# Designing a nanobody against bacterial glutaredoxin

The target is a bacterial glutaredoxin: MKDNYIYCSDTCPFCQRAYQLLEKRGVSFKKRHVKTQNDWDEVAEKTNRNTVPQIFINGTHIGGFDDLVAADQSGKLSKILNG

The starting nanobody, numbered sequentially along its chain: EVQLVESGGGQVETGGSLRLSCQASGSTSSIRLYAWFRQRPGKEREFVATILAKDSSPTYGSSVKGRFTISRDNAKSTVYLQMNSLKPEDTAVYYCYAQERRRQSWGQGTQVTVSS

In silico complex, binder last:
């Protein structure tokens, strides 16, 4: 099964905004806290980015918070969730 | 560069209210969001509330939702945290935070103490 998850940190307000959006859409997800260099290396390997949040829905890398908002507004997020 | 200065902390009884202010100065037009964090005695710093610069939309931590309100006054470059129905567990140092594209800025903190 594919999971929904977010690379995130405790001092990241954009991460909090991403959680809120997904919760409002009824989407369950796991938090993958990024604390160590190994965690950042994983983020870079999976996303080619070095920022949080990084959102994955059903195996699809959505991107960061701005990307999640765009996917939500365009209907792309709903399609990924329902496909 | 952005500088943040908090004020409005103090001592209050359970059930009381306080309003925190955070004055931003410097390159404030680059700020994408503001936030409040707090550090309770013996705990790590935790998220309280955030507000987007673009549309002033807020998000709250679960422990404060319904009791605290974040707001801002763009003309004064000031962010507020209205804290109502205060409880002893709200006792903490409260920190203002601003996020630019690549830079984060923290204020010095203001102490809030809620007595029984």
């Amino acid at each position: 099964m594919k999971d929904n998850y977010i690379y995130c940190s405790d001092t990241c307000p954009f991460c909090q905004r991403a959680y809120q959006l997904l919760e409002k859409r009824g989407v369950s997800f796991k938090k993958r806290h990024v604390k160590t260099q190994n965690d950042w290396d994983e983020v870079a390997e999976k996303t080619n980015r070095n920022t949080v949040p990084q959102i994955f829905i059903n195996g699809t890398h959505i991107g960061g918070f701005d990307d999640l908002v765009a996917a939500d507004q365009s209907g792309k997020l709903s399609k990924i969730l329902n496909g | 560069e952005v500088q943040l200065v908090e004020s409005g902390g103090g001592q209050v009884e359970t059930g009381g209210s306080l309003r925190l202010s955070c004055q931003a100065s410097g390159s404030t037009s680059s700020i994408r969001l503001y936030a409040w964090f707090r550090q309770r005695p013996g705990k790590e710093r935790e998220f309280v509330a955030t507000i987007l610069a673009k549309d002033s939309s807020p998000t709250y931590g679960s422990s404060v939702k319904g009791r605290f309100t974040i707001s801002r006054d763009n003309a004064k470059s000031t962010v507020y945290l209205q804290m109502n129905s205060l409880k002893p567990e709200d006792t903490a140092v409260y920190y203002c935070y601003a996020q630019e594209r690549r830079r984060q800025s923290w204020g010095q903190g203001t102490q809030v103490t809620v007595s029984s």

All structures and effects on binding here are computed, reflecting how a structure prediction model judges the interface, and none is measured.

## Candidate 1

Q: What do R32V, L52D and P58D do to the starting binder?

A: Together they are predicted to be deleterious, and no reliable pose emerges. Originally, binder Arg32 (CDR1) touches target Phe14 and forms a salt bridge with Asp66. In CDR2, Leu52 meets target Phe14, Arg17 and Phe65, while Pro58 grazes Arg17 and Gln20. Losing the charge pair or the hydrophobic packing could each matter.

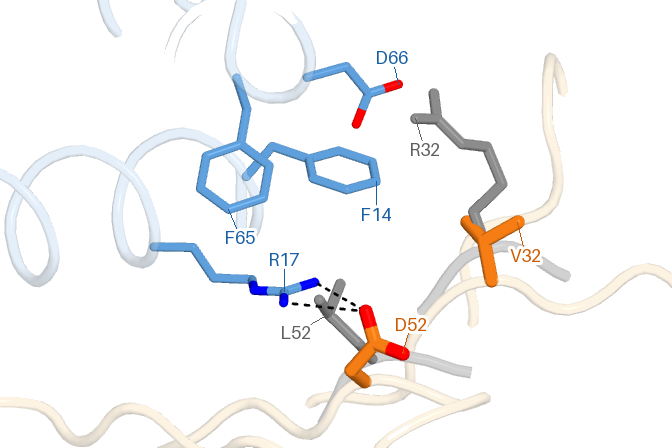
L52D and R32V near target Phe14, Arg17, Phe65 and Asp66, with old side chains gray, new ones orange and target residues blue. Here and below, any dashes link polar atoms that lie close in one sampled model; the text follows the consensus of the predictions, so the two can differ.

## Candidate 2

Q: How does P58W fare?

A: It is expected to hurt badly, leaving the pose uncertain. Binder Pro58 hardly meets the target, so tryptophan may crowd the edge or alter CDR2's shape.

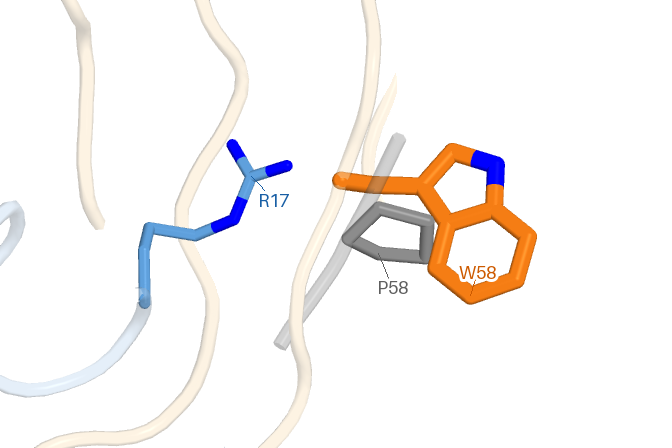
P58W beside target Arg17.

## Candidate 3

Q: What follows from A35L, L52E and Y97I?

A: The set is predicted to be strongly deleterious, with no dependable pose. Binder Ala35 (CDR1) and Tyr97 (CDR3) normally rest against target Pro13. Both are reshaped as position 52 gains a charge, so no single cause stands out.

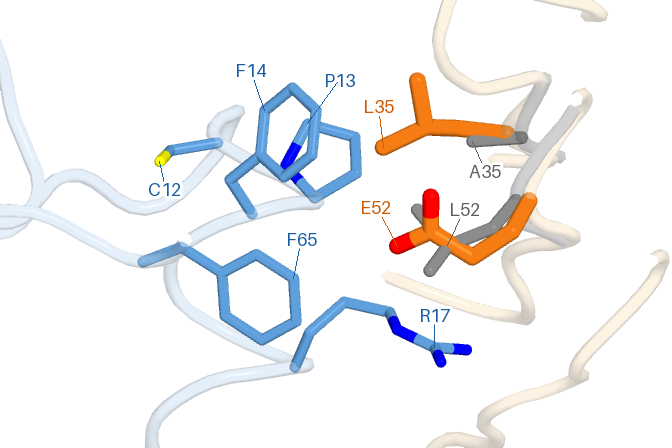
L52E and A35L, overlaid on the earlier pose, near target Pro13, Phe14, Arg17 and Phe65.

## Candidate 4

Q: What about L52V?

A: This change is expected to hurt greatly, and the binder cannot be placed confidently. Valine stays hydrophobic but may be too short to reach target Phe14, Arg17 and Phe65.

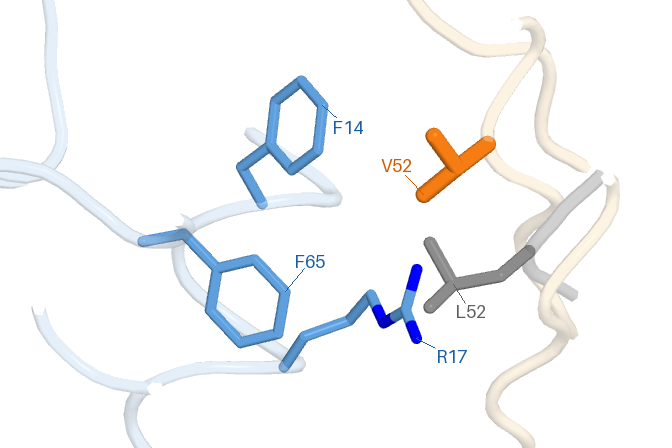
L52V near target Phe14, Arg17 and Phe65.

## Candidate 5

Q: What is the effect of S57V?

A: It is predicted to be highly deleterious, and the pose is unresolved. Binder Ser57 (CDR2) hydrogen-bonds to target Arg17 through both backbone and side chain. Valine offers no polar side-chain partner, a likely cost.

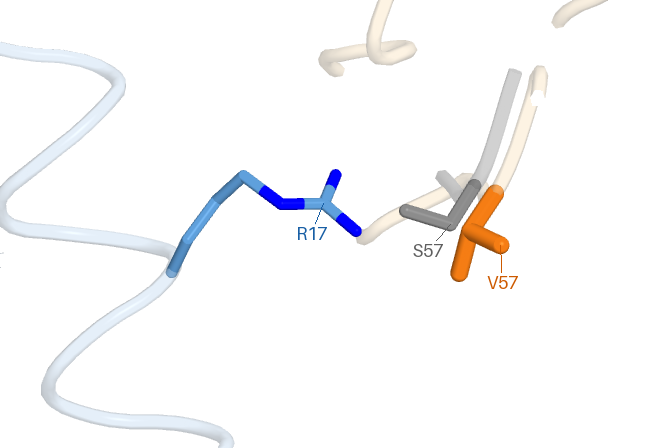
S57V beside target Arg17.

## Candidate 6

Q: How does L52F compare with the running best, still the starting design?

A: It is expected to hurt, and yields no trustworthy pose. A rigid ring may fit differently from leucine among target Phe14, Arg17 and Phe65.

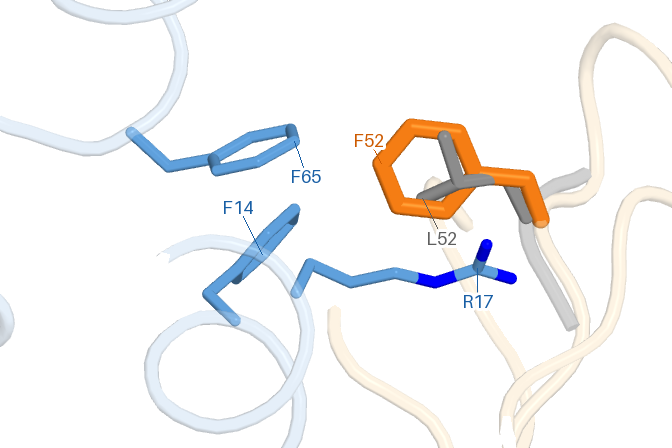
L52F near target Phe14, Arg17 and Phe65.

## Candidate 7

Q: What happens with L33Y, P58A and Y97N?

A: The trio is predicted to be very deleterious, with no convincing placement. Binder Leu33 (CDR1) normally lies against target Pro13 and Phe14. Added bulk there, polar asparagine beside Pro13 or a looser CDR2 could be responsible.

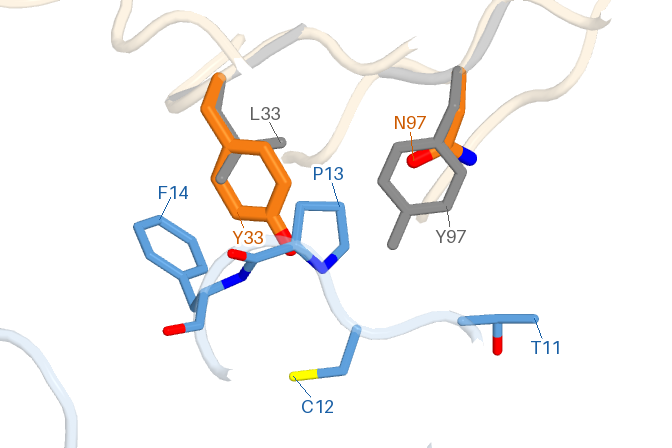
L33Y and Y97N, overlaid on the earlier pose, near target Thr11, Pro13 and Phe14.

## Candidate 8

Q: What does L33I do?

A: It is predicted to be beneficial and becomes the running best. Binder Ile33 keeps target Pro13 and Phe14 and also reaches Arg17, suggesting its branching suits this surface.

CDR2 adjusts too. Binder Thr50 trades packing on Arg17 for a hydrogen bond, Thr59 trades its bonds to Arg17 and Gln20 for packing on Arg17, and Tyr60's backbone bonds to Gln20.

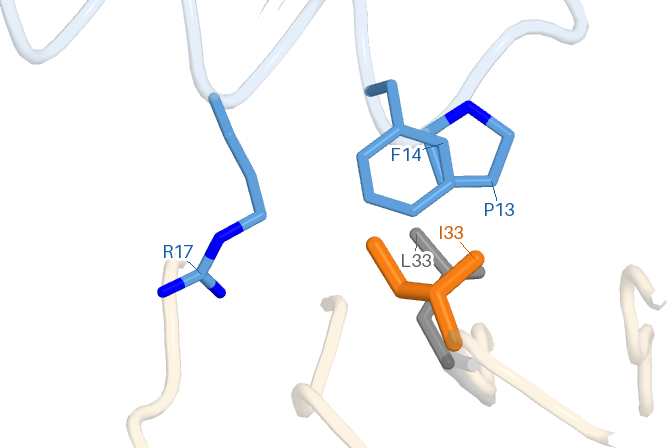
L33I near target Pro13, Phe14 and Arg17.

## Candidate 9

Q: With Ile33 in place, how does L52F fare?

A: It is expected to hurt. The ring retains leucine's contacts with target Phe14 and Arg17 and adds Phe65, but binder Ile33 loses Arg17. A new contact need not mean a better overall fit.

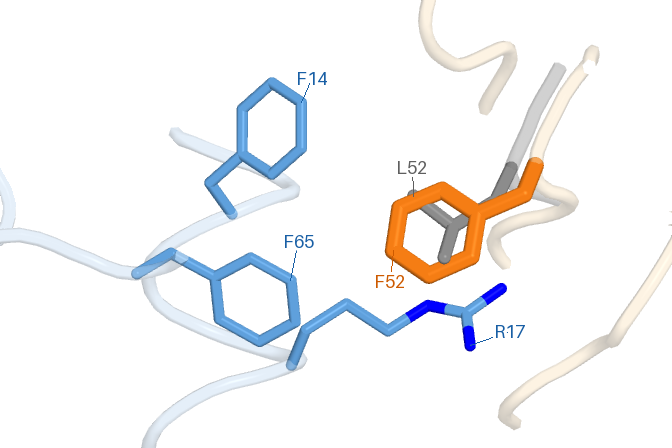
L52F near target Phe14, Arg17 and Phe65.

## Candidate 10

Q: What comes of D55E in CDR2?

A: It is predicted to be deleterious. Neither side chain steadily touches the target, yet the hydrogen bonds of binder Thr50, Thr59 and Tyr60 revert to their starting pattern. The longer acid may act indirectly, through loop shape.

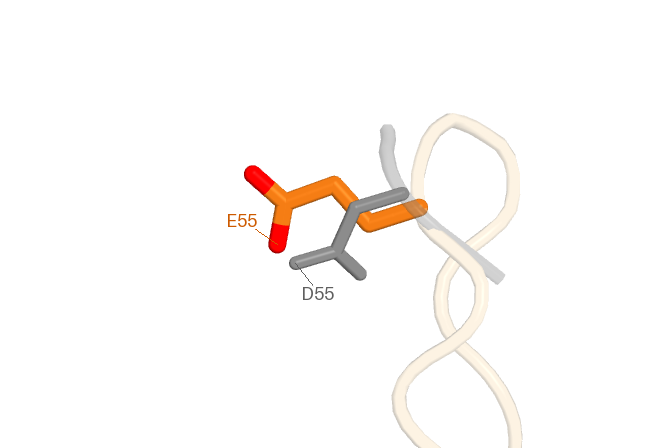
D55E, with no target residue close enough to draw.

## Candidate 11

Q: What does T50V do?

A: It is expected to hurt severely, and no firm pose is found. Binder Thr50 sits against target Pro13 and hydrogen-bonds to Arg17. Valine is similar in shape, which points to the missing hydroxyl.

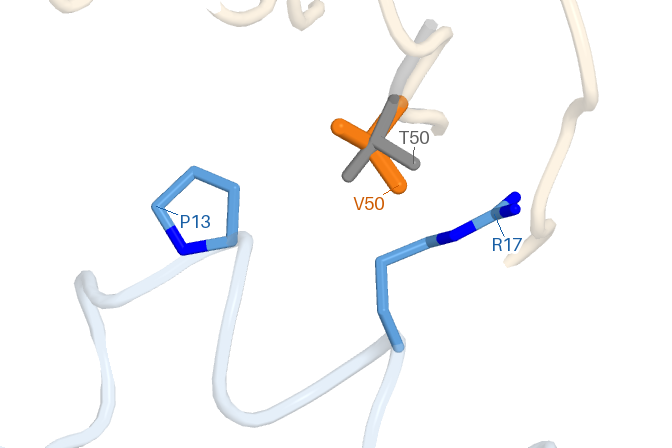
T50V near target Pro13 and Arg17.

## Candidate 12

Q: How about T59W?

A: The change is predicted to be deleterious. Tryptophan contacts target Arg17 and Gln20 as threonine does, but binder Ile33 loses Arg17. The bulk may disturb neighboring packing.

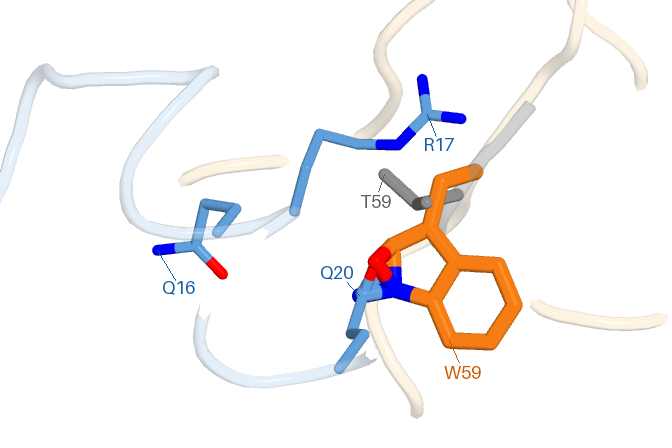
T59W near target Gln16, Arg17 and Gln20.

## Candidate 13

Q: What is the effect of Q104P in CDR3?

A: It is expected to help, and joins Ile33 in the running best. Neither residue holds a steady target contact here, though binder Thr50 regains packing against target Arg17. Proline may stiffen CDR3, but the contacts leave the cause open.

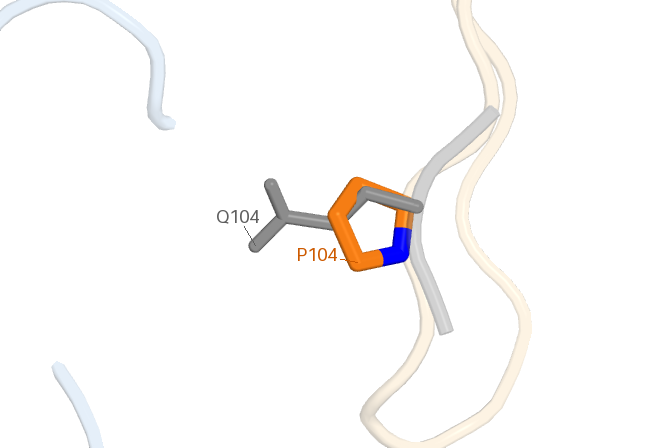
Q104P, with no target residue close enough to draw.

## Candidate 14

Q: What follows from R101N?

A: It is predicted to be neutral and is not carried forward. Neither side chain at this CDR3 position engages the target consistently, so the charge seems to matter little.

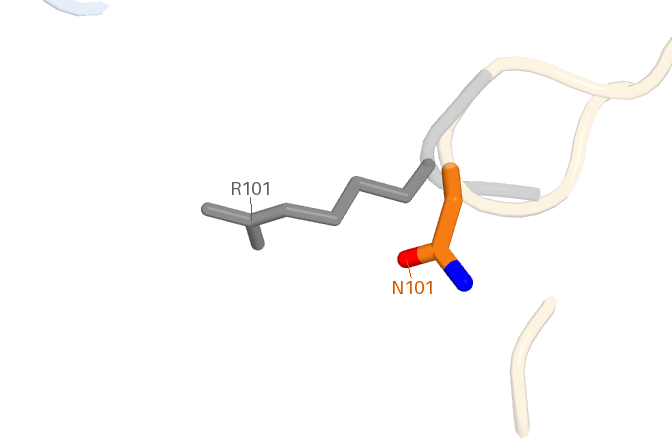
R101N, with no target residue close enough to draw.

## Candidate 15

Q: What does A35L do alone?

A: It is expected to hurt greatly, with no credible pose. Binder Ala35 lies directly against target Pro13, where leucine probably lacks room.

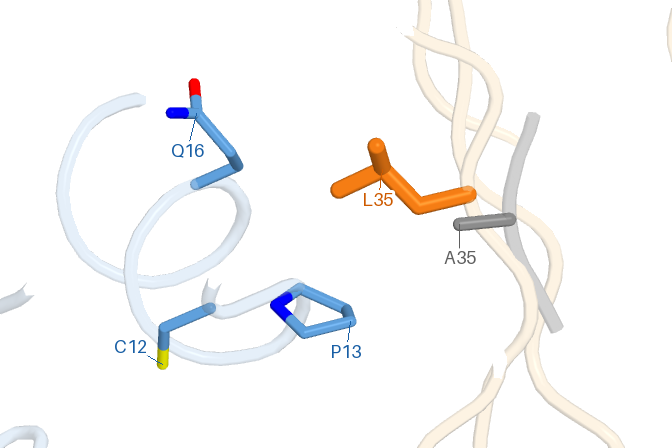
A35L near target Cys12, Pro13 and Gln16.

## Candidate 16

Q: How do L52F, S57D and Y97A fare together?

A: They are predicted to be beneficial, and all enter the running best. Binder Asp57 keeps the backbone bond to target Arg17 and replaces serine's side-chain bond with a salt bridge. Phe52 adds target Phe65 to Arg17, by now leucine's only partner.

Ala97 gives up target Pro13, which binder Gln99 now touches while bonding to Phe14's backbone. Binder Thr59 regains its bond to Gln20. No change can claim the credit alone, and since L52F by itself is predicted to hurt in earlier designs, context appears to matter.

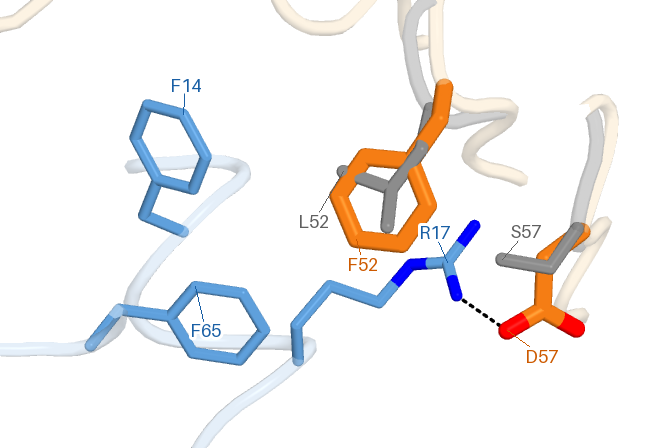
L52F and S57D near target Phe14, Arg17 and Phe65.

## Candidate 17

Q: What happens with I33V, A35L and T50V?

A: The combination is predicted to be strongly deleterious, and its pose is unreliable. All three binder positions normally touch target Pro13. A35L and T50V are each expected to hurt badly alone, so I33V cannot be judged.

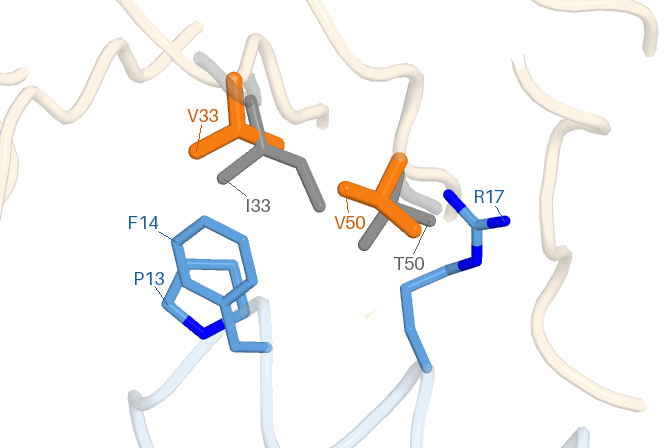
I33V and T50V near target Pro13, Phe14 and Arg17.

## Candidate 18

Q: What about F52M, Q99F and R101T?

A: They are expected to hurt substantially. Binder Met52 keeps target Arg17 but swaps Phe65 for Phe14. Phe99 adds target Cys12 but cannot make glutamine's bond to the Phe14 backbone, while position 101 still only brushes target Thr51.

Binder Phe37, Thr59 and Arg103 also lose, respectively, Pro13, the Gln20 bond and Trp40. The added hydrophobic contact seems not to offset these losses.

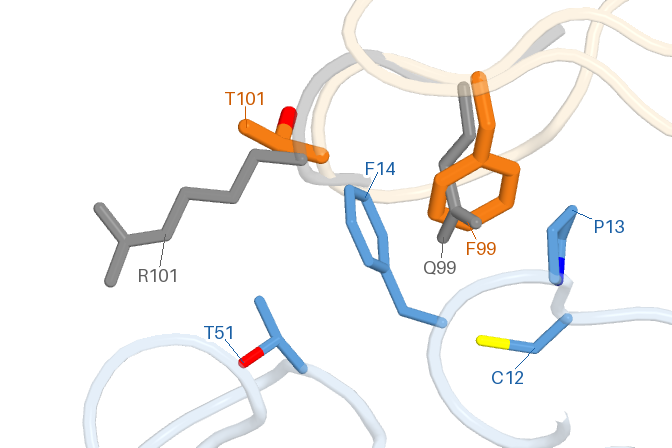
Q99F and R101T near target Cys12, Pro13, Phe14 and Thr51.

## Candidate 19

Q: What do R32G, I33M and A35K do?

A: They are predicted to be highly deleterious, with no dependable pose. Glycine removes the salt bridge to target Asp66, methionine alters the fit against Pro13 and Phe14, and lysine brings bulk and charge beside Pro13. Any could contribute.

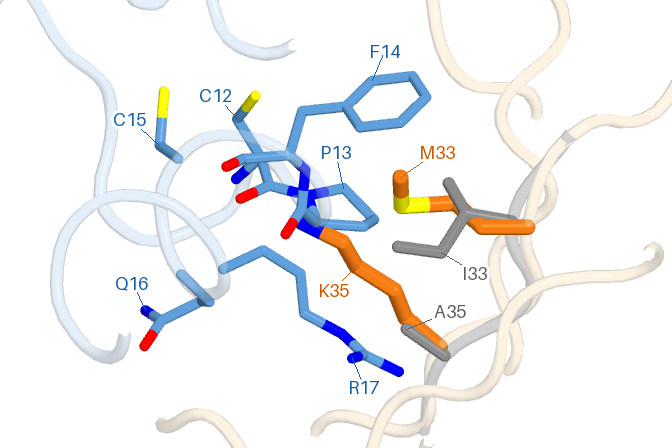
I33M and A35K, overlaid on the earlier pose, near target Pro13, Phe14 and Arg17.

## What the predictions favor

Candidate 16 is the overall best, carrying L33I, L52F, S57D, Y97A and Q104P. It is predicted to be far better than the start, though its modelled interface is only moderately confident.

Its sequence is: EVQLVESGGGQVETGGSLRLSCQASGSTSSIRIYAWFRQRPGKEREFVATIFAKDSDPTYGSSVKGRFTISRDNAKSTVYLQMNSLKPEDTAVYYCAAQERRRPSWGQGTQVTVSS

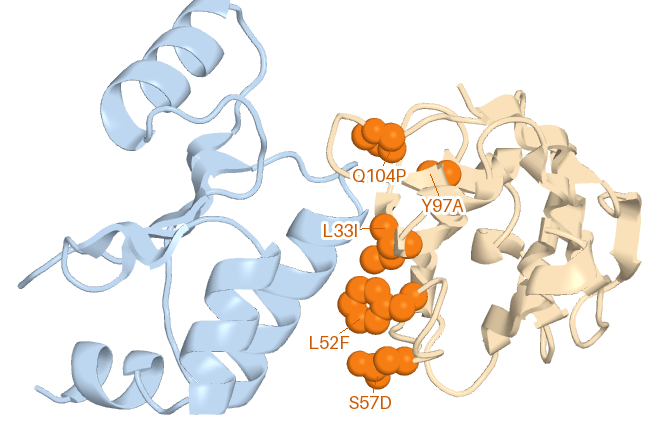
The final complex, with the target pale blue, the binder pale orange and side chains that differ from the start as orange spheres.

Around the target's helical Pro13 and Phe14, the predictions favor close packing, with isoleucine at binder position 33 and small alanine at 35. Binder Gln99 adds a bond to the Phe14 backbone, and Pro104 touches Pro13 in the final model.

At target Arg17, they favor polar partners: a hydroxyl at binder position 50 and serine or aspartate at 57. Position 52 suits a sizeable hydrophobic residue, with phenylalanine favored only alongside Asp57 and Ala97.

Around this core, the best design pairs binder Arg32 with target Asp66, Thr59 with Gln20 and Arg103 with Trp40, while framework Phe37, Phe47 and Trp106 cover target Thr11, Pro13 and Gln16. None of these contacts is tested in isolation except Thr59's.

The predictions argue against added bulk at binder positions 35, 58 and 59, valine at 50, 52 or 57, and lengthening Asp55 to glutamate.